# Nanobody variants against an L7Ae family ribosomal protein

The target was a ribosomal protein of the L7Ae family from Clostridia.

Target sequence: MKPDKVLSLLGLSKKAGKIESGNFCVEKAVKAGKAYLVLIANDASANTKKDIENMCSYYEVPWKFYGDKDSLGTAIGNEYRVCVALTDEGFAKAIEKLL

Starting nanobody (VHH), numbered sequentially along the chain: EVQLVESGGGVVQPGRSLRLSCAASGFSISFHYMHWVRQAPGKGLEWIGYIRPLGRTNYNPSLKSLVTISRDDSTNTLYLQMNSLRAEDTAIYYCAKAPRGGGGSTDVGYFDYWGKGTLVTVSS

Here is the predicted structure of the unmutated complex.
């Protein structure tokens, strides 16, 4: 059995108060310059994926597709989440290295 | 404790190439606009170019054909490749970090951290 290191780091980021989740909060964090990395659920709708990708490209924030809405939500103690934003440089770098 | 340390300067003959390095610590260069700036003797600061977090570069139009900026995220190092060097390229070369939220500003007064610089002398 292999624990998912990315999802584990998302849980730690949540405990540290260094993660935003969901379309609205992620958008606010990206536009405010607080987001260092955005993860998008693989099962997000095509329109949602495109909107988030375009926003991150404009604001120069790296993004990656990872997991699904259920796994992203569960990792941070929530129900389904289409996306999350890492707001701490250290957590973002650690997660980015695993992708 | 953000630090930027430039290296690779020295005396070089006209027409030659030189690659400068900027070792960064205390932050990840992949998340910031990183800049190169130079100051020729008796002159003001001249912006050379930057690399954006997503990897694209922009250059001072007067220098665009002579320089290339790159980075190695695994070593947290920024590079400046200079080609066909001329006497007028003699300068102290600095790397600098822009704060987040400033976008692609090329105003050197905006940069929040600077290296000490490395001297490049182009002399025959």
């Amino acid at each position: 059995m292999k624990p998912d290191k990315v999802l584990s780091l998302l849980g730690l980021s949540k405990k540290a108060g260094k993660i935003e989740s969901g379309n609205f909060c992620v958008e606010k964090a990206v536009k405010a310059g607080k987001a260092y990395l955005v993860l998008i659920a693989n099962d997000a709708s095509a329109n949602t994926k495109k909107d988030i990708e375009n926003m991150c490209s404009y604001y120069e924030v790296p993004w990656k597709f990872y997991g699904d809405k259920d796994s992203l939500g569960t990792a941070i103690g929530n129900e389904y989440r289409v996306c999350v934003a890492l707001t701490d440089e250290g957590f973002a770098k650690a997660i980015e290295k695993l992708l | 404790e953000v630090q930027l340390v430039e290296s690779g300067g020295g005396v070089v003959q006209p027409g030659r190439s030189l690659r400068l390095s900027c070792a960064a610590s205390g932050f990840s260069i992949s998340f910031h606009y990183m800049h190169w700036v130079r100051q020729a003797p008796g002159k003001g600061l001249e912006w050379i170019g930057y690399i954006r977090p997503l990897g694209r570069t922009n250059y001072n139009p007067s220098l665009k054909s002579l320089v290339t900026i790159s980075r190695d995220d695994s070593t947290n190092t920024l590079y400046l490749q200079m080609n066909s060097l001329r006497a007028e390229d003699t300068a102290i070369y600095y790397c600098a970090k822009a704060p987040r939220g400033g976008g692609g500003s090329t105003d050197v007064g905006y940069f929040d951290y600077w290296g000490k610089g490395t001297l490049v002398t182009v002399s025959s």

All structures and outcomes below are computed predictions, and none was tested experimentally.

1. F27W+P53N was annotated as strongly affinity-reducing in the prediction, relative to the starting design, which served as the first template (the best design so far). Binder Phe27 in CDR1 had only grazed target Glu89, while Pro53 in CDR2 had rested against target Glu60. The variant could not be placed reliably. Losing the rigid proline may have loosened CDR2, although neither replacement was tried alone.

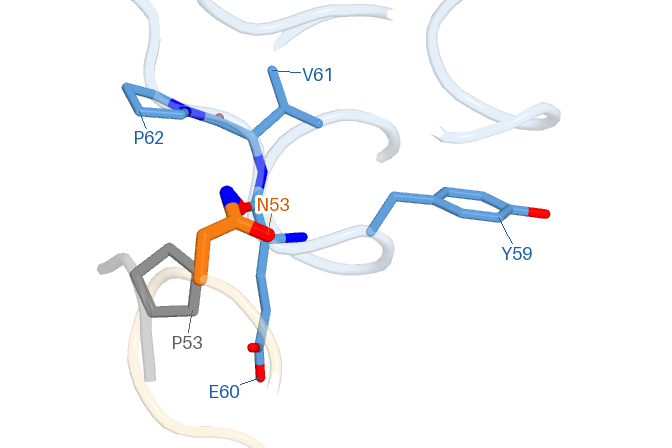
P53N with target Tyr59, Glu60, Val61 and Pro62, showing the old side chain in gray, the new one in orange and target residues in blue. Here and below, any dashes link polar atoms that lie close in one sampled model; the text goes by what most predictions agree on, which may be fewer bonds.

2. The R52K+R100I variant showed greatly reduced predicted binding. In the template, Arg52 formed a salt bridge with target Glu60, and Arg100 in CDR3 hydrogen-bonded to the target backbone at Gly33 and Ala35 while lying against Tyr36. No dependable complex emerged. Lysine keeps the charge but lacks arginine's reach, and an isoleucine side chain cannot donate hydrogen bonds, so both sites may have suffered.

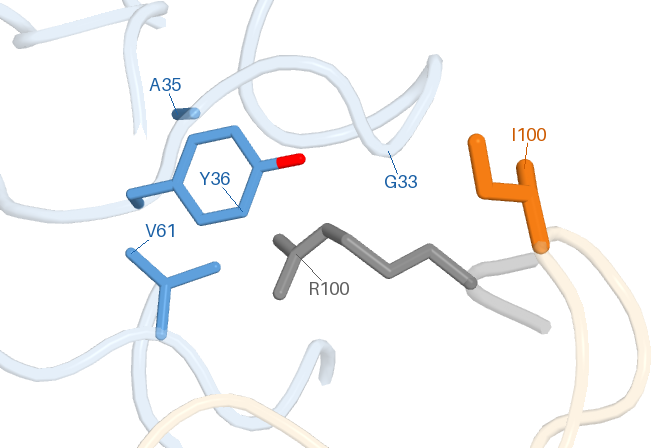
R100I overlaid on the template's pose, with target Gly33, Ala35, Tyr36 and Val61.

3. For F31H+H32Y+R52N+P53N, modelled binding was far lower. Binder Phe31 had nestled among target Tyr36, Pro62, Glu89, Ala92 and Lys93, and binder His32 had hydrogen-bonded to Glu89. The variant's position was unresolved. A smaller, more polar ring at 31 and the removal of two side chains contacting target Glu60 were plausible causes.

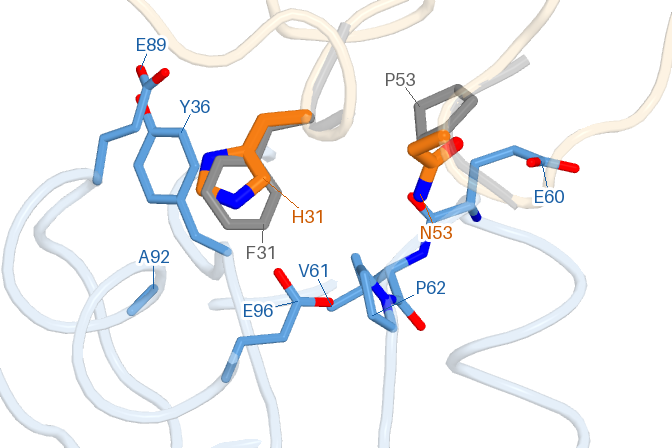
F31H and P53N overlaid on the template's pose, with target Tyr36, Glu60, Val61, Pro62, Glu89, Ala92 and Glu96.

4. Under S28F+S30T+F31L+R52Q, predicted affinity went down sharply, leaving no trustworthy binding geometry. Binder Ser28 had leaned on target Lys93, and Ser30 had brushed target Lys93 and Glu96. The replacements added bulk at both positions while removing the aromatic ring at 31 and the charge facing target Glu60. Any of these could have contributed.

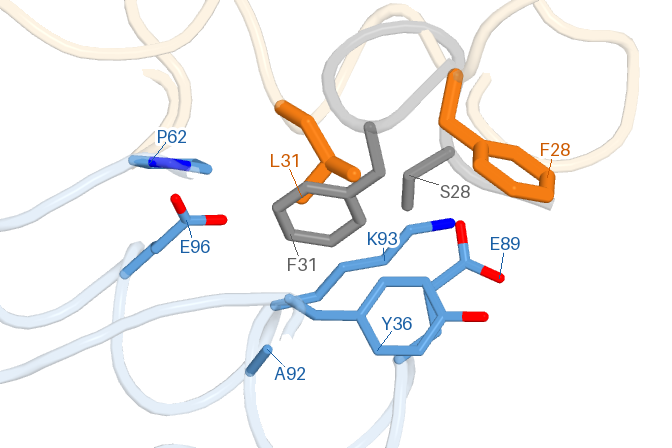
F31L and S28F with target Tyr36, Pro62, Glu89, Ala92, Lys93 and Glu96.

5. Carrying S28H+F31R+L54H+R100V, the binder was predicted to interact much more weakly than the template. Binder Leu54 had lain against target Ser57, Glu60 and Pro62. The new contacts could not be established, but polar side chains at 31 and 54 probably suited those packing sites poorly, and valine could not reproduce Arg100's hydrogen bonds to the target backbone.

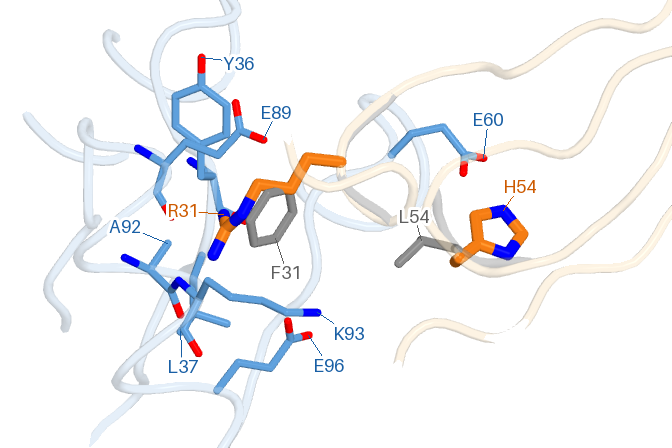
F31R and L54H overlaid on the template's pose, with target Tyr36, Leu37, Glu60, Glu89, Ala92, Lys93 and Glu96.

6. Following P99G+F111L, computed affinity decreased relative to the template, and the binder's placement became uncertain. Neither CDR3 residue had touched the target consistently, so contacts did not explain the result. They may have supported the loop that presented binder Arg100.

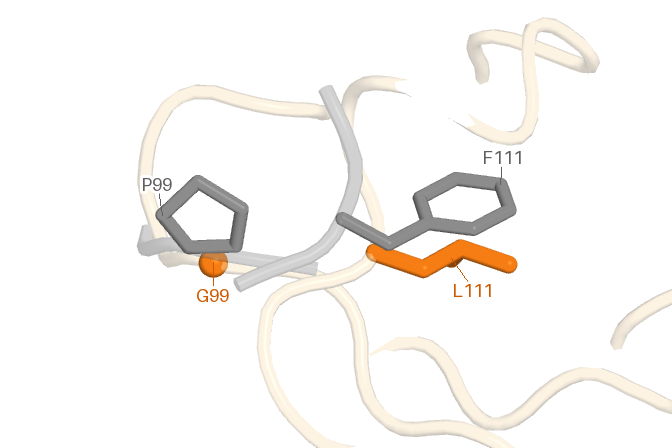
P99G and F111L, with no target residue near enough to be drawn.

7. F27L+S28G was annotated as affinity-enhancing in the prediction. Binder Leu27 still only grazed target Glu89. Gly28 gave up the contact with target Lys93 but kept the backbone hydrogen bond to Glu89, which needs no side chain. Binder Ser30 gained a hydrogen bond to target Glu96, and binder Leu54 reached target Trp63. These gains may have outweighed the approach of binder Asp73 to the similarly charged Glu96. This variant became the template.

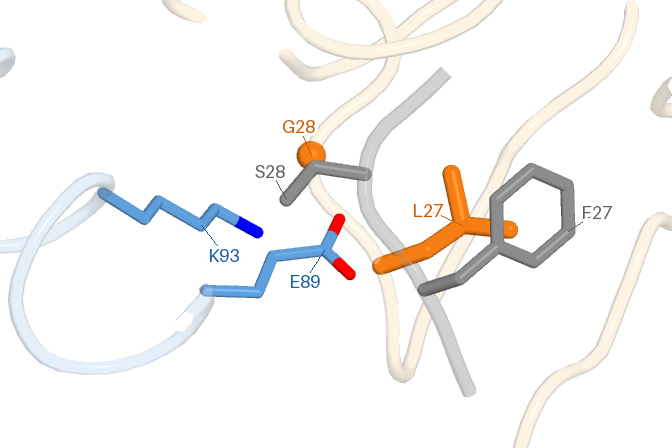
S28G and F27L with target Glu89 and Lys93.

8. The F31L+R52N variant showed greatly reduced binding in the model, with no reliable docking. Binder Phe31 had covered a patch that now included target Glu96, and Arg52 had paired with target Glu60. Leucine offers less flat surface and asparagine is short and neutral, so both the CDR1 and CDR2 footholds were probably weakened.

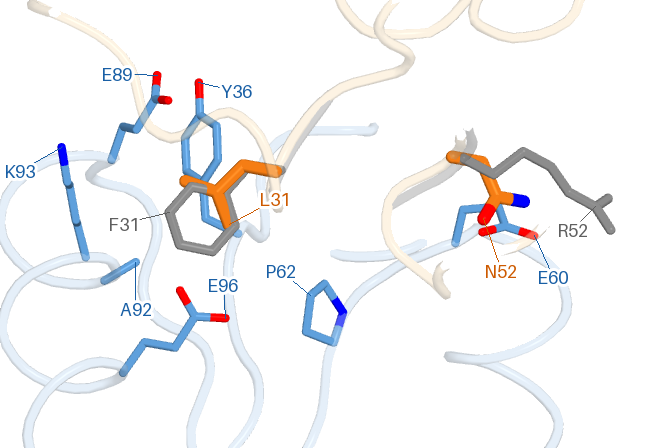
F31L and R52N overlaid on the template's pose, with target Tyr36, Glu60, Pro62, Glu89, Ala92, Lys93 and Glu96.

9. For S30R+P53H, predicted binding was much lower. Binder Ser30 had hydrogen-bonded to target Glu96, and Pro53 had sat against target Glu60. Arginine and histidine might seem suitable partners for glutamates, yet no convincing complex formed. The larger side chains may not have fitted, or CDR2 may have needed proline's constraint.

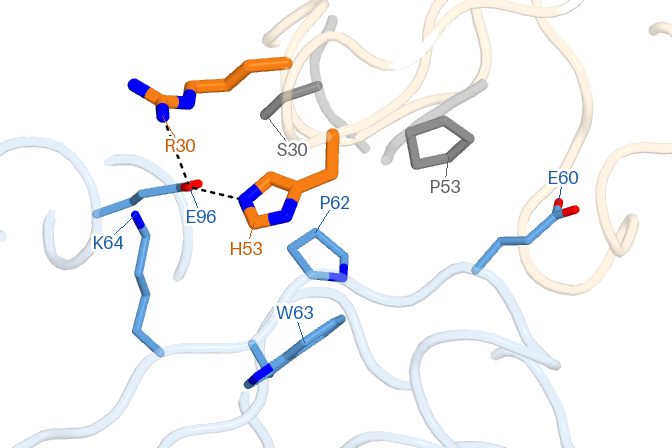
P53H and S30R with target Glu60, Pro62, Trp63, Lys64 and Glu96.

10. Under L27F+F31Y, modelled affinity went down. Position 27 remained marginal. Binder Tyr31 added hydrogen bonds to target Glu96 and the Lys93 backbone, but its packing shrank to target Tyr36 and Glu89. The binder also lost Ser30's bond to Glu96, His32's packing against Glu89 and Leu54's contact with target Trp63. The new hydrogen bonds apparently did not repay these losses.

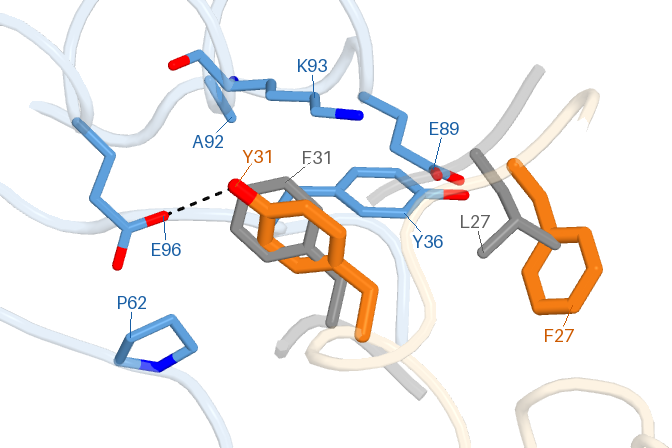
F31Y and L27F with target Tyr36, Pro62, Glu89, Ala92, Lys93 and Glu96.

11. Carrying S30D+L54W, the binder had a far weaker predicted interaction than the template and no well-defined position. Aspartate put a negative charge where binder Ser30 had bonded to target Glu96, which could cause repulsion. Tryptophan may have been too large for Leu54's place against target Ser57, Glu60, Pro62 and Trp63.

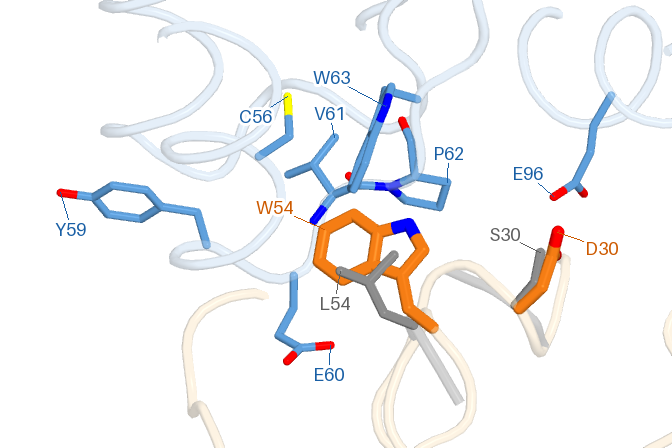
L54W and S30D overlaid on the template's pose, with target Cys56, Tyr59, Glu60, Val61, Pro62, Trp63 and Glu96.

12. Following L27F+G28S+F31Y+H32Y, predicted affinity increased over the template. Binder Tyr31 hydrogen-bonded to target Glu96 and the Lys93 backbone while fitting against Tyr36, Pro62, Glu89 and Glu96. Binder Ser28 again met target Lys93, and Tyr32 preserved histidine's hydrogen bond and packing with target Glu89. The contacts gained in variant 7 disappeared, including the unfavorable charge pairing. Only G28S+H32Y separated this design from variant 10, suggesting that one or both provided a better setting for Tyr31. It became the template, with positions 27 and 28 back to their starting residues.

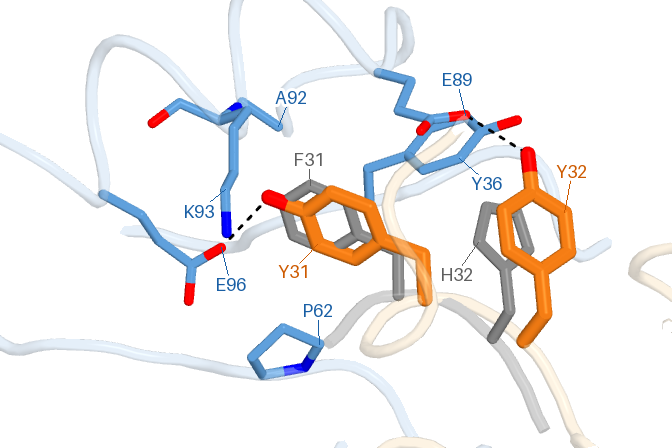
F31Y and H32Y with target Tyr36, Pro62, Glu89, Ala92, Lys93 and Glu96.

13. S28T+Y31G was annotated as strongly affinity-reducing in the model, and the new contacts were indeterminate. Glycine removed both the ring that had covered target Tyr36 and Pro62 and the hydroxyl available to target Lys93 and Glu96. That seemed the likelier cause, although threonine's extra methyl group at binder position 28 was not assessed separately.

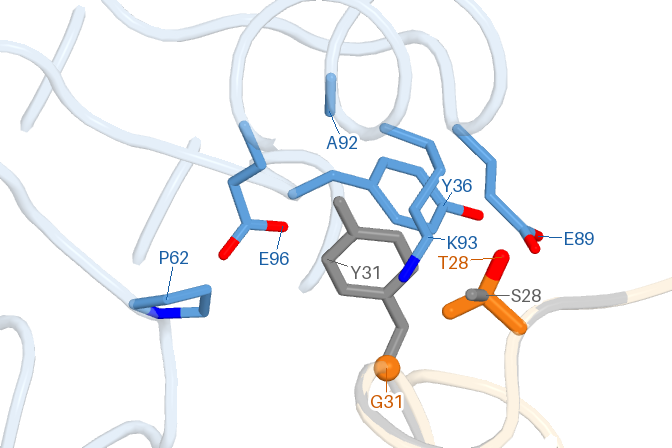
Y31G and S28T overlaid on the template's pose, with target Tyr36, Pro62, Glu89, Ala92, Lys93 and Glu96.

14. The R56S+N58D variant showed improved predicted binding. Neither CDR2 position had made a lasting target contact before. Afterwards, binder Ser56 only skimmed target Glu60 and Asp58 still had no steady partner, so direct contacts did not account for the gain. A less positive binder may have suited this lysine-rich target. Both replacements were carried into the new template.

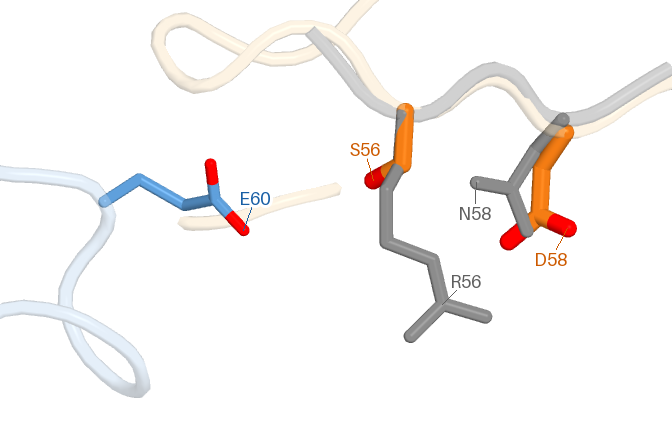
R56S and N58D with target Glu60.

15. For Y31F+P53G, computed binding was far lower, and no credible arrangement was found. Phenylalanine could not make binder Tyr31's hydrogen bonds to target Lys93 and Glu96, and glycine removed the proline ring beside target Glu60. Because earlier templates had accommodated Phe31, a more flexible CDR2 was a reasonable suspect, though not an isolated one.

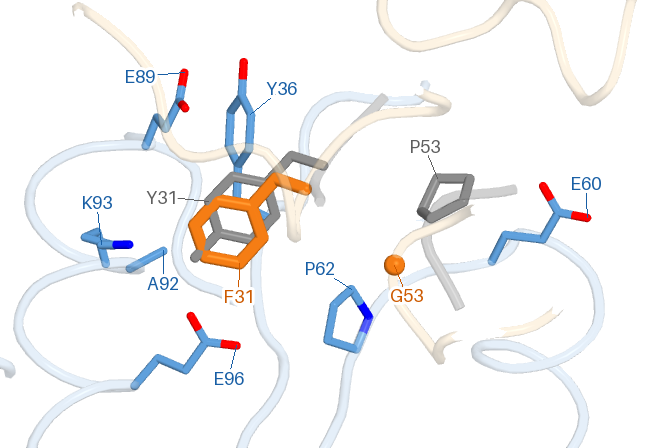
Y31F and P53G with target Tyr36, Glu60, Pro62, Glu89, Ala92, Lys93 and Glu96.

16. Under S28D+Y33F+R52I+R100K, expected affinity went down steeply, and the complex was poorly defined. Binder Tyr33 and Arg52 had both contacted target Glu60, and isoleucine could not keep the salt bridge. Asp28 brought a negative charge near target Glu89, while Lys100 may have been unable to span the target backbone at Gly33 and Ala35 as arginine had.

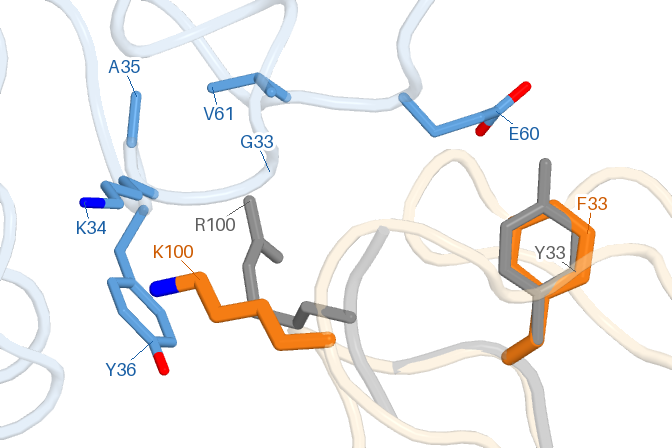
R100K and Y33F overlaid on the template's pose, with target Gly33, Lys34, Ala35, Tyr36, Glu60 and Val61.

17. Carrying F27N+S28K+P53K+L54T, the binder formed a much weaker modelled interaction than the template, with no settled orientation. Lysine at 28 may have been repelled by target Lys93, which serine had touched. The CDR2 replacements also removed the nonpolar side chains that had rested on target Ser57, Glu60 and Pro62.

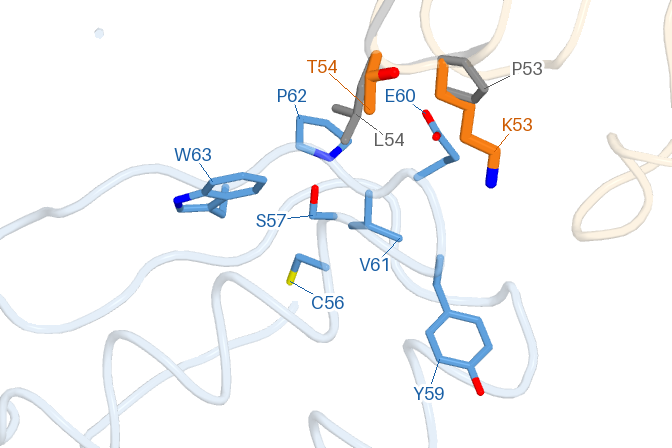
L54T and P53K overlaid on the template's pose, with target Cys56, Ser57, Tyr59, Glu60, Val61, Pro62 and Trp63.

18. Following L54I+S56G, predicted affinity decreased greatly from that of the template, and the binder could not be docked with confidence. Besides packing, binder Leu54 had made a backbone hydrogen bond to target Glu60, which Ser56 hardly reached. Isoleucine branches closer to the backbone and glycine adds flexibility, so either modest change might have disturbed the loop's fit.

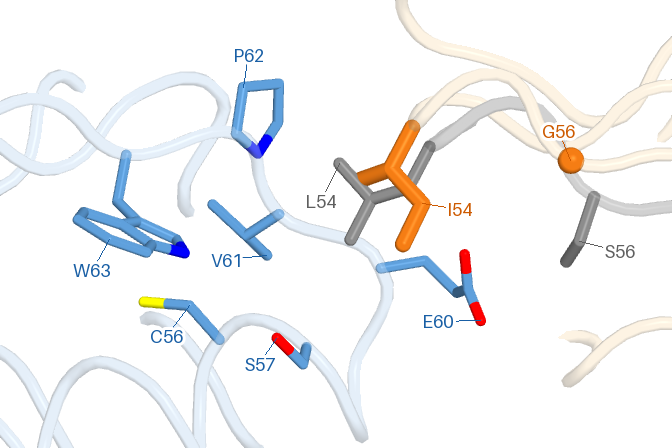
L54I and S56G with target Cys56, Ser57, Glu60, Val61, Pro62 and Trp63.

19. Y31F+P99E+R100I+G101R was annotated as strongly affinity-reducing in the prediction, with no clear binding mode. Binder Pro99 had lacked a steady contact, and Gly101 had only brushed target Gly33. Replacing them may have reshaped CDR3, compounding the loss of the hydrogen-bonding groups of binder Tyr31 and Arg100.

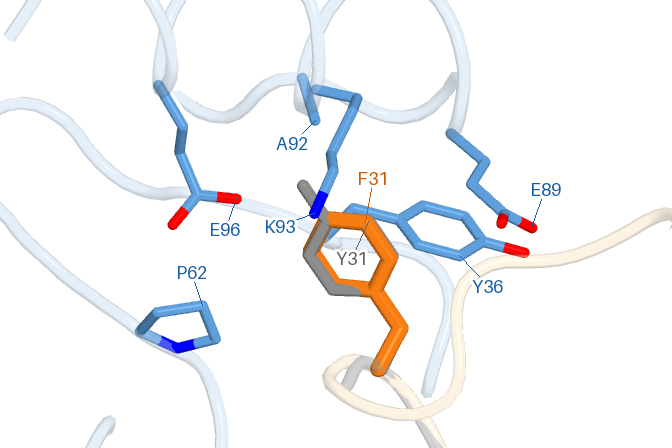
Y31F overlaid on the template's pose, with target Tyr36, Pro62, Glu89, Ala92, Lys93 and Glu96.

The best design overall was variant 14, which differed from the start by F31Y+H32Y+R56S+N58D. Its predicted binding was far better than that of the starting design, and its interface was modelled with moderate confidence.

Final sequence: EVQLVESGGGVVQPGRSLRLSCAASGFSISYYYMHWVRQAPGKGLEWIGYIRPLGSTDYNPSLKSLVTISRDDSTNTLYLQMNSLRAEDTAIYYCAKAPRGGGGSTDVGYFDYWGKGTLVTVSS

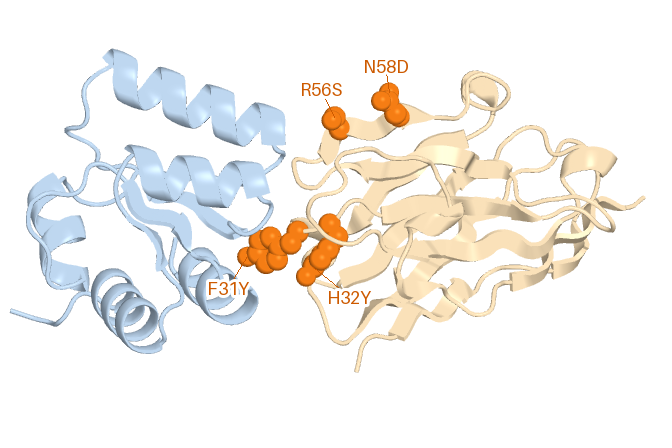
The whole final complex, with the target in pale blue, the binder in pale orange and side chains that differ from the start as orange spheres.

In CDR1, the predictions favored an aromatic ring at binder position 31, set between target Tyr36, Pro62 and the helix bearing Glu89, Lys93 and Glu96. Tyrosine added hydrogen bonds there, but was part of an improvement only alongside Ser28 and Tyr32. In the final complex, Tyr32 hydrogen-bonded to target Tyr36 and Glu89. Every template had a small residue at 28, with a backbone hydrogen bond to Glu89.

Around target Glu60, the favored binder residues were Tyr33, a salt-bridging Arg52, a rigid Pro53 and a hydrophobic Leu54, with Ser56 and Asp58 preferred as a pair at the edge. In CDR3, the predictions favored keeping Arg100, which could both lie against target Tyr36 and donate hydrogen bonds to the neighboring backbone.

The predictions disfavored variants with a nonaromatic residue at 31, bulk or charge at 28 or 30, or any tested replacement at 52, 53, 54, 99 or 100, even a conservative one. Because replacements always came in combination, these preferences for individual positions remain inferences.